# Mutating a minibinder against a Knr4/Smi1-like domain-containing protein

The target is a Knr4/Smi1-like domain-containing protein from Planococcaceae.

Target sequence: MQEIIQLLETNKKGVEESAIRETEQKLNIRFPDQYVQLFKLTNGPEVGEWTLFPIKDPKNMKKTWDDVVRQNEEVLDGEISKNLIAIAEDGTGDYLCLKVEDGKVGDPVYLWLHETDETEELAPTLKDFIFIAQEELEDFDECIW

Starting binder: RRRRFRRPYRNPNLDALTDDQYYEYYQFRQAQRERARQPGFYDTPEGRGALARRERLRTLMLQRFGLIPPQ

In silico complex, binder last:
């Protein structure tokens, strides 16, 4: 996970595991290990054009008020399938999601398309998504025309 | 140069932001979402750019991982 943190160049602080477990209780899920390890190092990081929703942090309630629970229970309620948990947005109305089965969350990252209400697997794991999405952003900045 | 002029801050230390700076950071994301919910968003320059970025990312992920056949 450290290679991911270096790639992100993030100044966002991580959260305690207890805050992540409280979010899991509110959503009645268990996040994948890669998600937990990432958020312990950096809460709600921006990855490429995507922003991951933060875990609500008791040490910073004011600046984590727009957290993943709020996004799924208040903002997206009724818009997406109940077997999806939205974890990121790119400002277009689309969401990155994880799939939930019996409270367990799979490793693959899905893209939910708001125009068509279709869901498709985008990457096999969160690390795989981050490598491609963040490196594409940095490669774009290196194009000199 | 296409530096971060599209976003006021990128992966900031939230504790270092003033309340006004945090509001600016948060409102940037909300304004994007609100514009994207408007009818005809994908006919605007912003919407066409968003589609191109999404399709490029999907193409790269598909080629790398073979998850969806190329069109």
């Amino acid at each position: 996970m450290q290679e991911i943190i270096q790639l992100l160049e993030t100044n966002k602080k991580g959260v305690e595991e207890s805050a992540i477990r409280e979010t899991e209780q509110k959503l009645n899920i268990r996040f994948p290990d890669q998600y937990v390890q990432l958020f312990k190092l950096t809460n709600g990081p921006e990855v490429g054009e995507w922003t991951l929703f933060p875990i609500k942090d008791p040490k910073n309630m004011k600046k984590t008020w727009d957290d993943v629970v709020r996004q799924n229970e208040e903002v997206l309620d009724g818009e997406i399938s109940k077997n999806l948990i939205a974890i990121a947005e790119d400002g277009t109305g689309d969401y990155l999601c994880l799939k939930v089965e019996d409270g367990k969350v799979g490793d693959p990252v899905y893209l939910w398309l708001h125009e068509t209400d279709e869901t498709e697997e985008l990457a096999p794991t969160l690390k795989d998504f981050i490598f491609i999405a963040q490196e594409e952003l940095e490669d774009f900045d290196e194009c000199i025309w | 140069r296409r530096r971060r002029f599209r976003r006021p801050y990128r992966n900031p230390n939230l504790d270092a932001l003033t309340d006004d700076q945090y509001y600016e950071y948060y409102q940037f994301r909300q304004a994007q979402r609100e514009r994207a919910r408007q009818p005809g968003f994908y006919d605007t320059p912003e919407g066409r750019g968003a589609l191109a970025r999404r399709e490029r990312l999907r193409t790269l992920m598909l080629q790398r991982f073979g998850l969806i056949p190329p069109q």

None of these binders has been made or assayed, so every structure and binding effect below is a prediction.

## Trial 1: Arg53Glu

Arg53Glu is predicted to weaken binding sharply. Arg53, in the binder's second helix, rests against target Glu49. The variant cannot be placed reliably, but putting a carboxylate beside that glutamate probably causes repulsion.

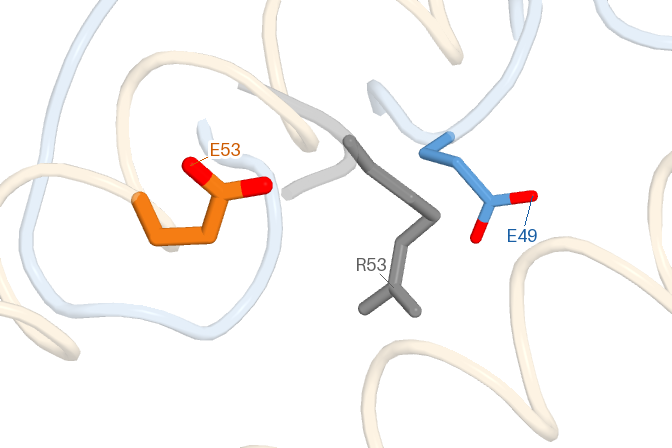
Arg53Glu near target Glu49, laid onto the parent's pose, with the old side chain gray, the new orange and target residues blue. In every panel, a dashed line is a polar contact in that particular model; only those that persist from model to model count as bonds in the text.

## Trial 2: Arg10Ala + Asn11Asp

This pair is predicted to weaken binding. In the binder's N-terminal loop, Arg10 forms a salt bridge with target Glu46, and Asn11 hydrogen-bonds to that residue's backbone. The new pose is uncertain, though a more negative loop plausibly suits Glu46 less well.

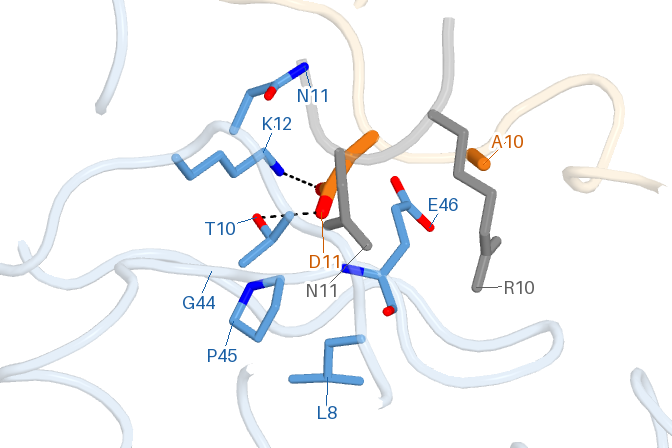
Arg10Ala + Asn11Asp near target Thr10, Asn11 and Glu46.

## Trial 3: Asn11Ser + Arg29Tyr + Arg33Tyr

Predicted binding weakens greatly. No dependable pose emerges, but tyrosine cannot reproduce the salt bridge from Arg29, in the first helix, to target Asp66. Serine may also disturb Asn11's hydrogen bonds, while Arg33 only grazes the target to begin with.

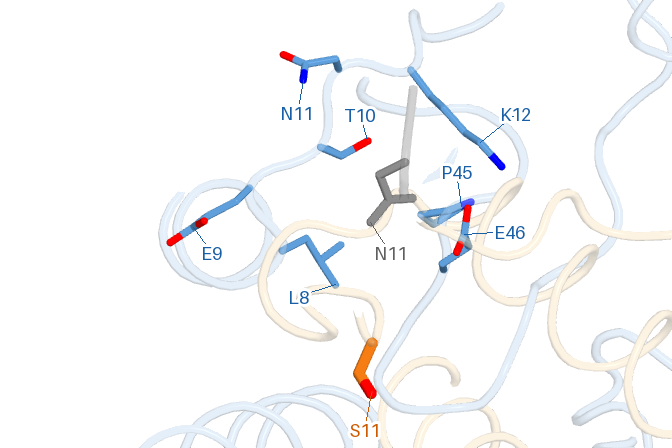
Asn11Ser near target Thr10, Asn11 and Glu46, laid onto the parent's pose.

## Trial 4: Arg10Asp + Gln32Asn + Ile68Leu

These mutations are predicted to weaken binding. Asp10 reverses the charge facing target Glu46, Asn32 shortens a side chain touching target Gly91, and position 68 is peripheral. With the pose unresolved, the cause stays open.

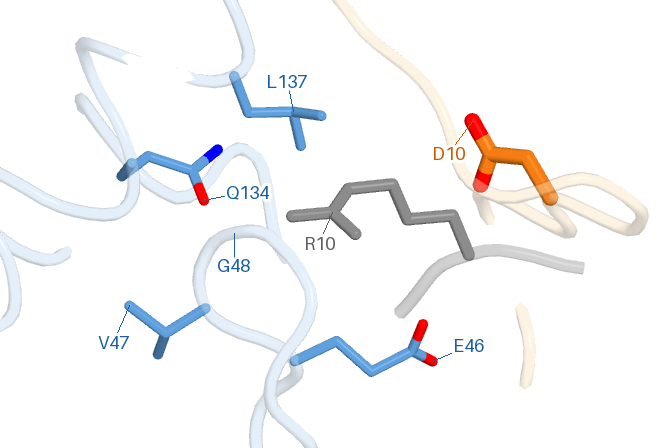
Arg10Asp near target Glu46, Gly48 and Gln134, laid onto the parent's pose.

## Trial 5: Tyr26Met + Arg53Leu

Weaker binding is predicted. Met26 keeps the tyrosine's contact with target Trp65 but loses Asp66. Leu53 still touches target Glu49, without a charge to complement it. Either change could matter, as could the hydrogen bonds lost at binder Asn11.

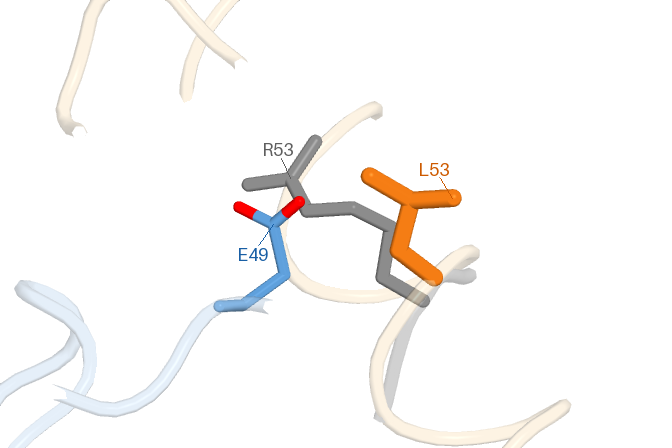
Arg53Leu beside target Glu49.

## Trial 6: Arg10Asp + Pro12Asp + Met61Tyr

Predicted binding is essentially unchanged, so the parent stays. Asp10 gives up the arginine's contacts, while Asp12 settles against target Asn11. The pose shifts, and Tyr61 trades target Phe129 for Ala123, Pro124 and a hydrogen bond to Glu121. Gains may be offsetting losses.

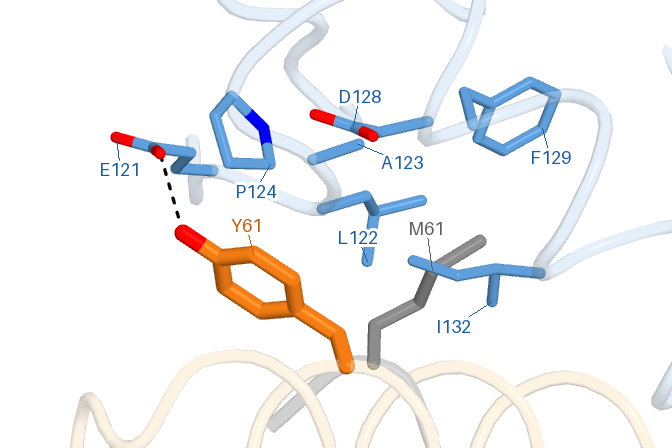
Met61Tyr among target Glu121, Leu122, Pro124 and Ile132.

## Trial 7: Tyr42Arg + Leu51Ser + Leu57Gly

The prediction is much weaker binding. In the parent, Tyr42 lies against target His114 and Glu115, Leu57 covers target Ile132 and Ala133, and Leu51 has no lasting contact. The variant's placement is unclear, but glycine removes a hydrophobic side chain and may destabilize the second helix.

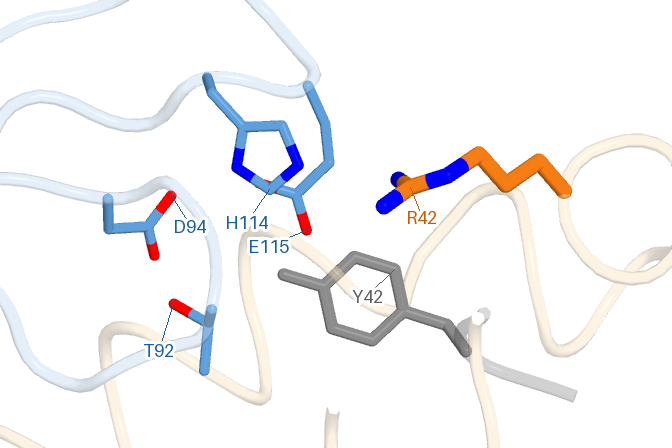
Tyr42Arg near target His114 and Glu115, laid onto the parent's pose.

## Trial 8: Gln32Arg

Gln32Arg is predicted to strengthen binding, and the variant becomes the parent. Arginine keeps the contact with target Gly91, hydrogen-bonds to the backbone of Asp90 and reaches Trp145. Its length and positive charge probably suit this acidic loop.

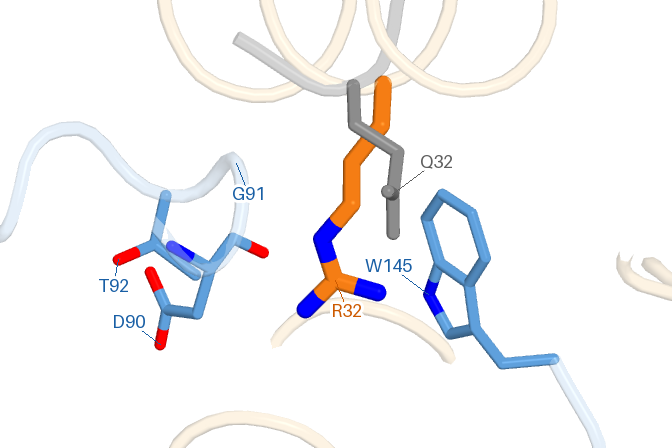
Gln32Arg with target Asp90, Gly91 and Trp145.

## Trial 9: Leu14Gln + Phe28Tyr + Leu60Gly

This set is predicted to weaken binding severely. Gln14 retains the backbone hydrogen bond to target Lys63 but loses the packing there. Tyr28 leaves target Trp145, and Gly60 loses target Glu136. Reduced packing and another helical glycine are plausible causes.

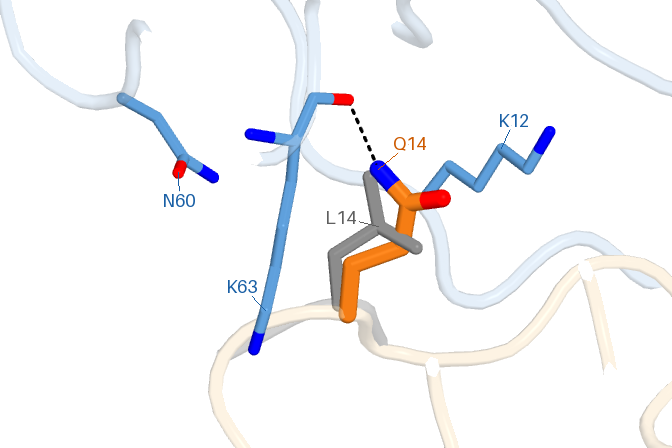
Leu14Gln near target Lys12, Asn60 and Lys63.

## Trial 10: Arg10Met + Pro12Asn + Ile68Ser

Binding is predicted to weaken. Met10 touches target Glu46 but lacks the arginine's salt bridge and hydrogen bonds. Asn12 bonds to the backbone of target Leu8 and Asn11, while binder Asn11 loses its own backbone links. Position 68 stays clear of the target. The loop's rearrangement looks like a poor trade.

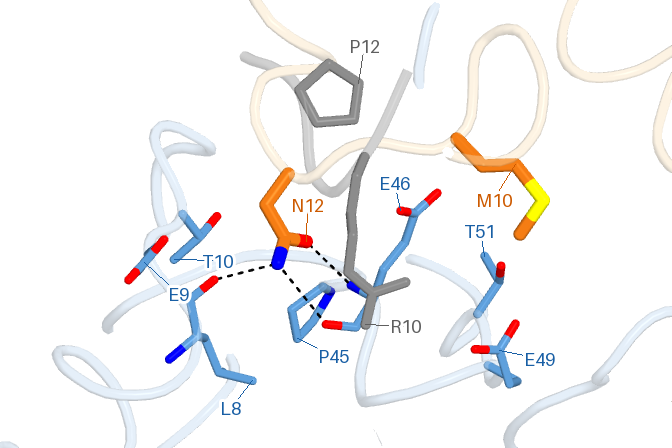
Arg10Met + Pro12Asn near target Leu8 and Glu46, with the parent laid onto the new pose.

## Trial 11: Leu14Val + Gly49Ile

Together these are predicted to weaken binding. Val14 holds the backbone hydrogen bond to target Lys63 but no longer nestles against it. Ile49, in the second helix, finds no stable partner, so nothing obvious at either site replaces that packing.

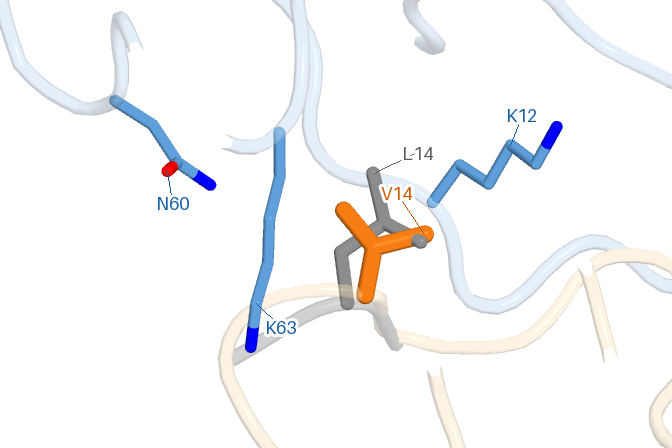
Leu14Val near target Lys12, Asn60 and Lys63.

## Trial 12: Leu14Ile + Asp15Glu

Here the prediction is weaker binding. Ile14 touches target Lys12 and Lys63 but loses the backbone hydrogen bond. Glu15 drops the aspartate's salt bridge to target Lys13 and hydrogen bond to Asn60, ending up near target Asp57. The extra methylene may carry the charge into a repulsive spot.

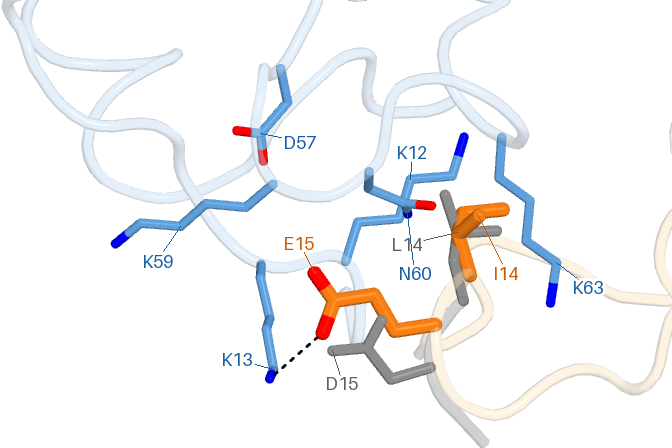
Leu14Ile + Asp15Glu among target Lys13, Asp57, Asn60 and Lys63.

## Trial 13: Leu14Val + Arg37Leu + Phe65Met

This combination is predicted to strengthen binding and becomes the parent. Val14 shifts its packing from target Lys63 to Lys12. Leu37 meets target His114, where arginine had no regular partner, while Met65 loses the phenylalanine's contacts with target Pro124 and Asp128. Leu37 is a plausible contributor, but its effect is not isolated.

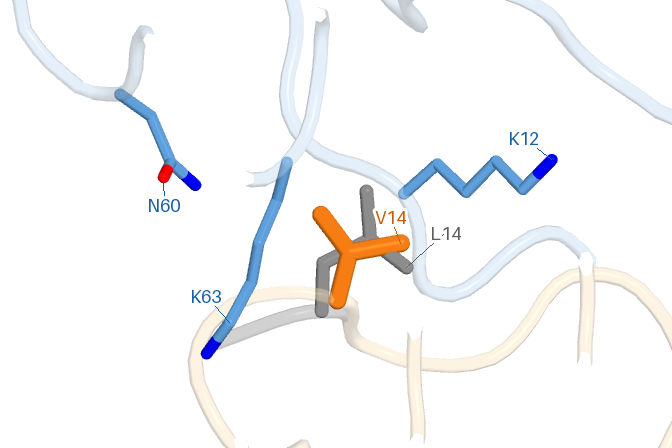
Leu14Val near target Lys12, Asn60 and Lys63.

## Trial 14: Ala16Glu + Gly49Ile

Stronger binding is predicted, and both mutations carry forward. Position 16 stays off the target, but Ile49 now lies against target Phe140, a natural hydrophobic match. Binder Arg53 also gains salt bridges to target Glu49 and Glu136. Ile49 made no such contact in trial 11, so its value may depend on context.

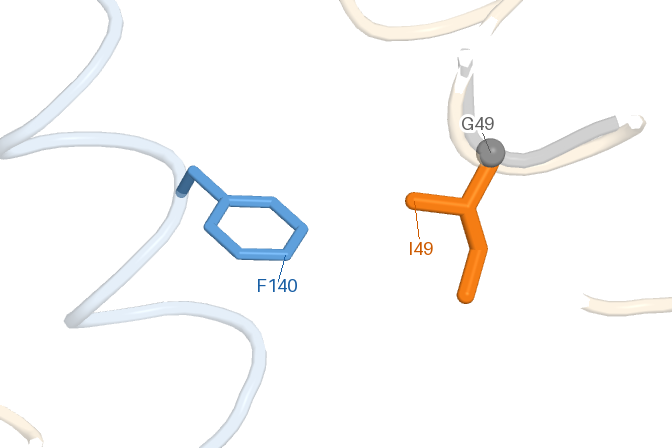
Gly49Ile beside target Phe140.

## Trial 15: Arg32His + Arg58Asn + Met61Val

These are predicted to weaken binding substantially. His32 loses the salt bridge that Arg32 now makes with target Glu49, and Asn58 loses the one with target Glu120. Val61 touches target Leu122 and Ile132 but not Ala123, Pro124 or Asp128. Shorter side chains and lost charge probably both count.

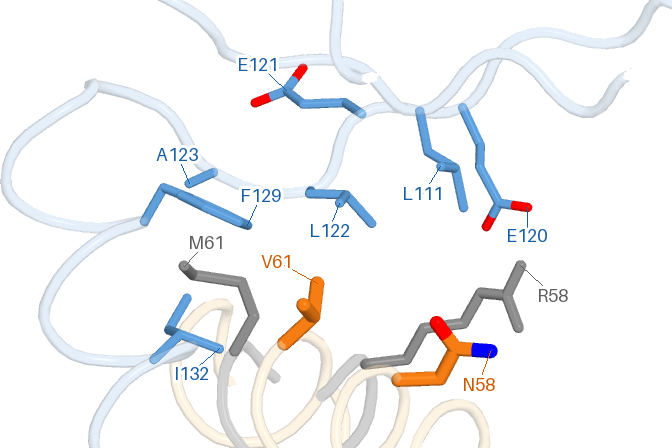
Arg58Asn + Met61Val near target Glu120, Leu122 and Ile132.

## Trial 16: Pro12Asp + Gln27Met

The pair is predicted to strengthen binding, making it the new parent. Asp12, like the proline, only brushes target Asn11 and Lys12, and position 27 has no persistent contact before or after. Nearby loop contacts are both gained and lost, leaving the improvement unexplained.

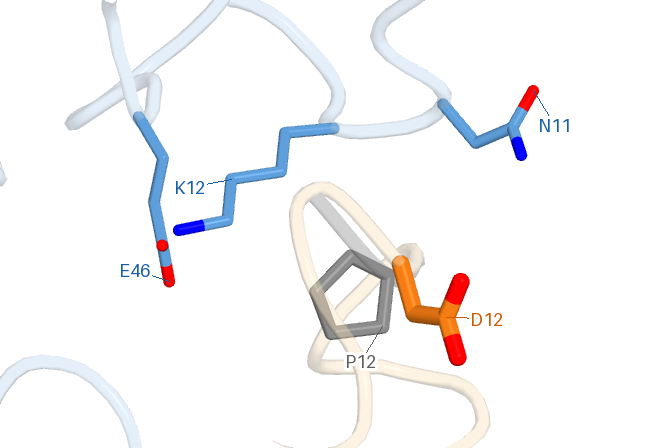
Pro12Asp near target Asn11, Lys12 and Glu46.

## Trial 17: Phe5Tyr + Arg33Lys

Predicted binding holds about level, and the parent is kept. The ring at position 5 moves from target Ile144 to Trp145. Lys33 preserves the hydrogen bond to target Tyr95 and adds a salt bridge to Glu89. Binder Tyr22 loses target Trp65, perhaps cancelling the gain.

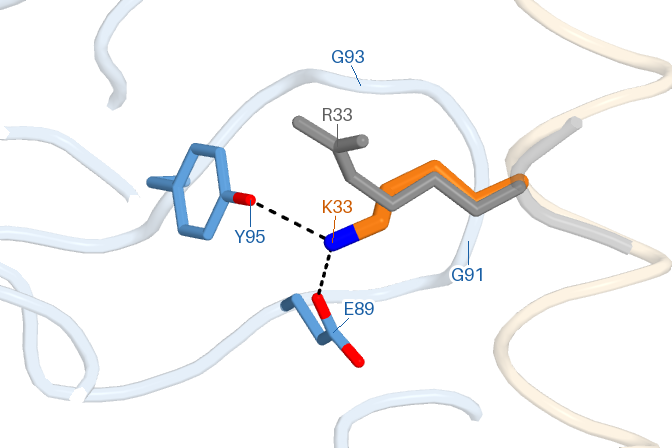
Arg33Lys among target Glu89, Gly91, Gly93 and Tyr95.

## Trial 18: Asn11Asp + Arg32Asp

These substitutions are predicted to weaken binding. Asp11 loses the asparagine's contacts with target Thr10, Asn11 and Glu46. Asp32 gives up target Glu49 and Asp90 and only skims Gly91. Both add negative charge near target carboxylates, which is probably unfavorable.

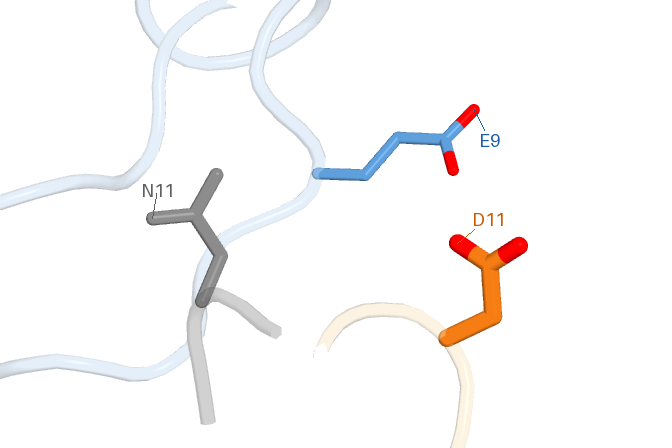
Asn11Asp near target Glu9, with the parent laid onto the new pose.

## The resulting design

The best design is the trial 16 variant: RRRRFRRPYRNDNVDELTDDQYYEYYMFRQARRERALQPGFYDTPEGRIALARRERLRTLMLQRMGLIPPQ

It carries Pro12Asp + Leu14Val + Ala16Glu + Gln27Met + Gln32Arg + Arg37Leu + Gly49Ile + Phe65Met. It is predicted to bind much more strongly than the starting binder, with a confidently modelled interface.

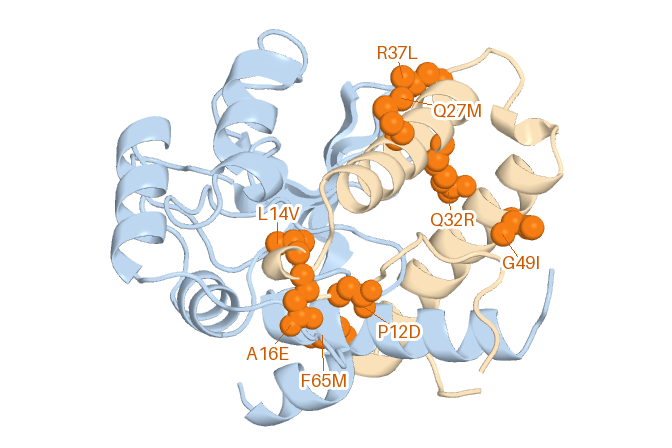
The final complex, with the target pale blue, the binder pale orange and the changed side chains as orange spheres.

## What this target wants

The predictions favor positive side chains facing the target's acidic patches. The clearest evidence is for binder Arg32, by target Glu49 and Asp90, and Arg53, by target Glu49 and Glu136, since each position was also mutated alone. Binder Arg29, Arg54 and Arg58 make further salt bridges, with support only from contacts or combined mutations.

They also favor hydrophobic bulk along the second helix: binder Leu57, Leu60 and Met61 around target Ile132, and, in this background, Ile49 against target Phe140. In the first helix, Tyr22 and Tyr26 cover target Trp65, and Leu37 meets target His114.

In the binder's N-terminal loop, the predictions favor keeping Asn11 for its hydrogen bonds and the short, acidic Asp15 for target Lys13. Arg10 contacts target Glu46 but appears replaceable in at least one combination.

The changes to avoid, on these predictions, are acids at binder positions 11, 32 and 53, glycine at 57 or 60, and shorter side chains at 58 and 61. Most were tried only alongside other mutations, so their individual costs remain uncertain.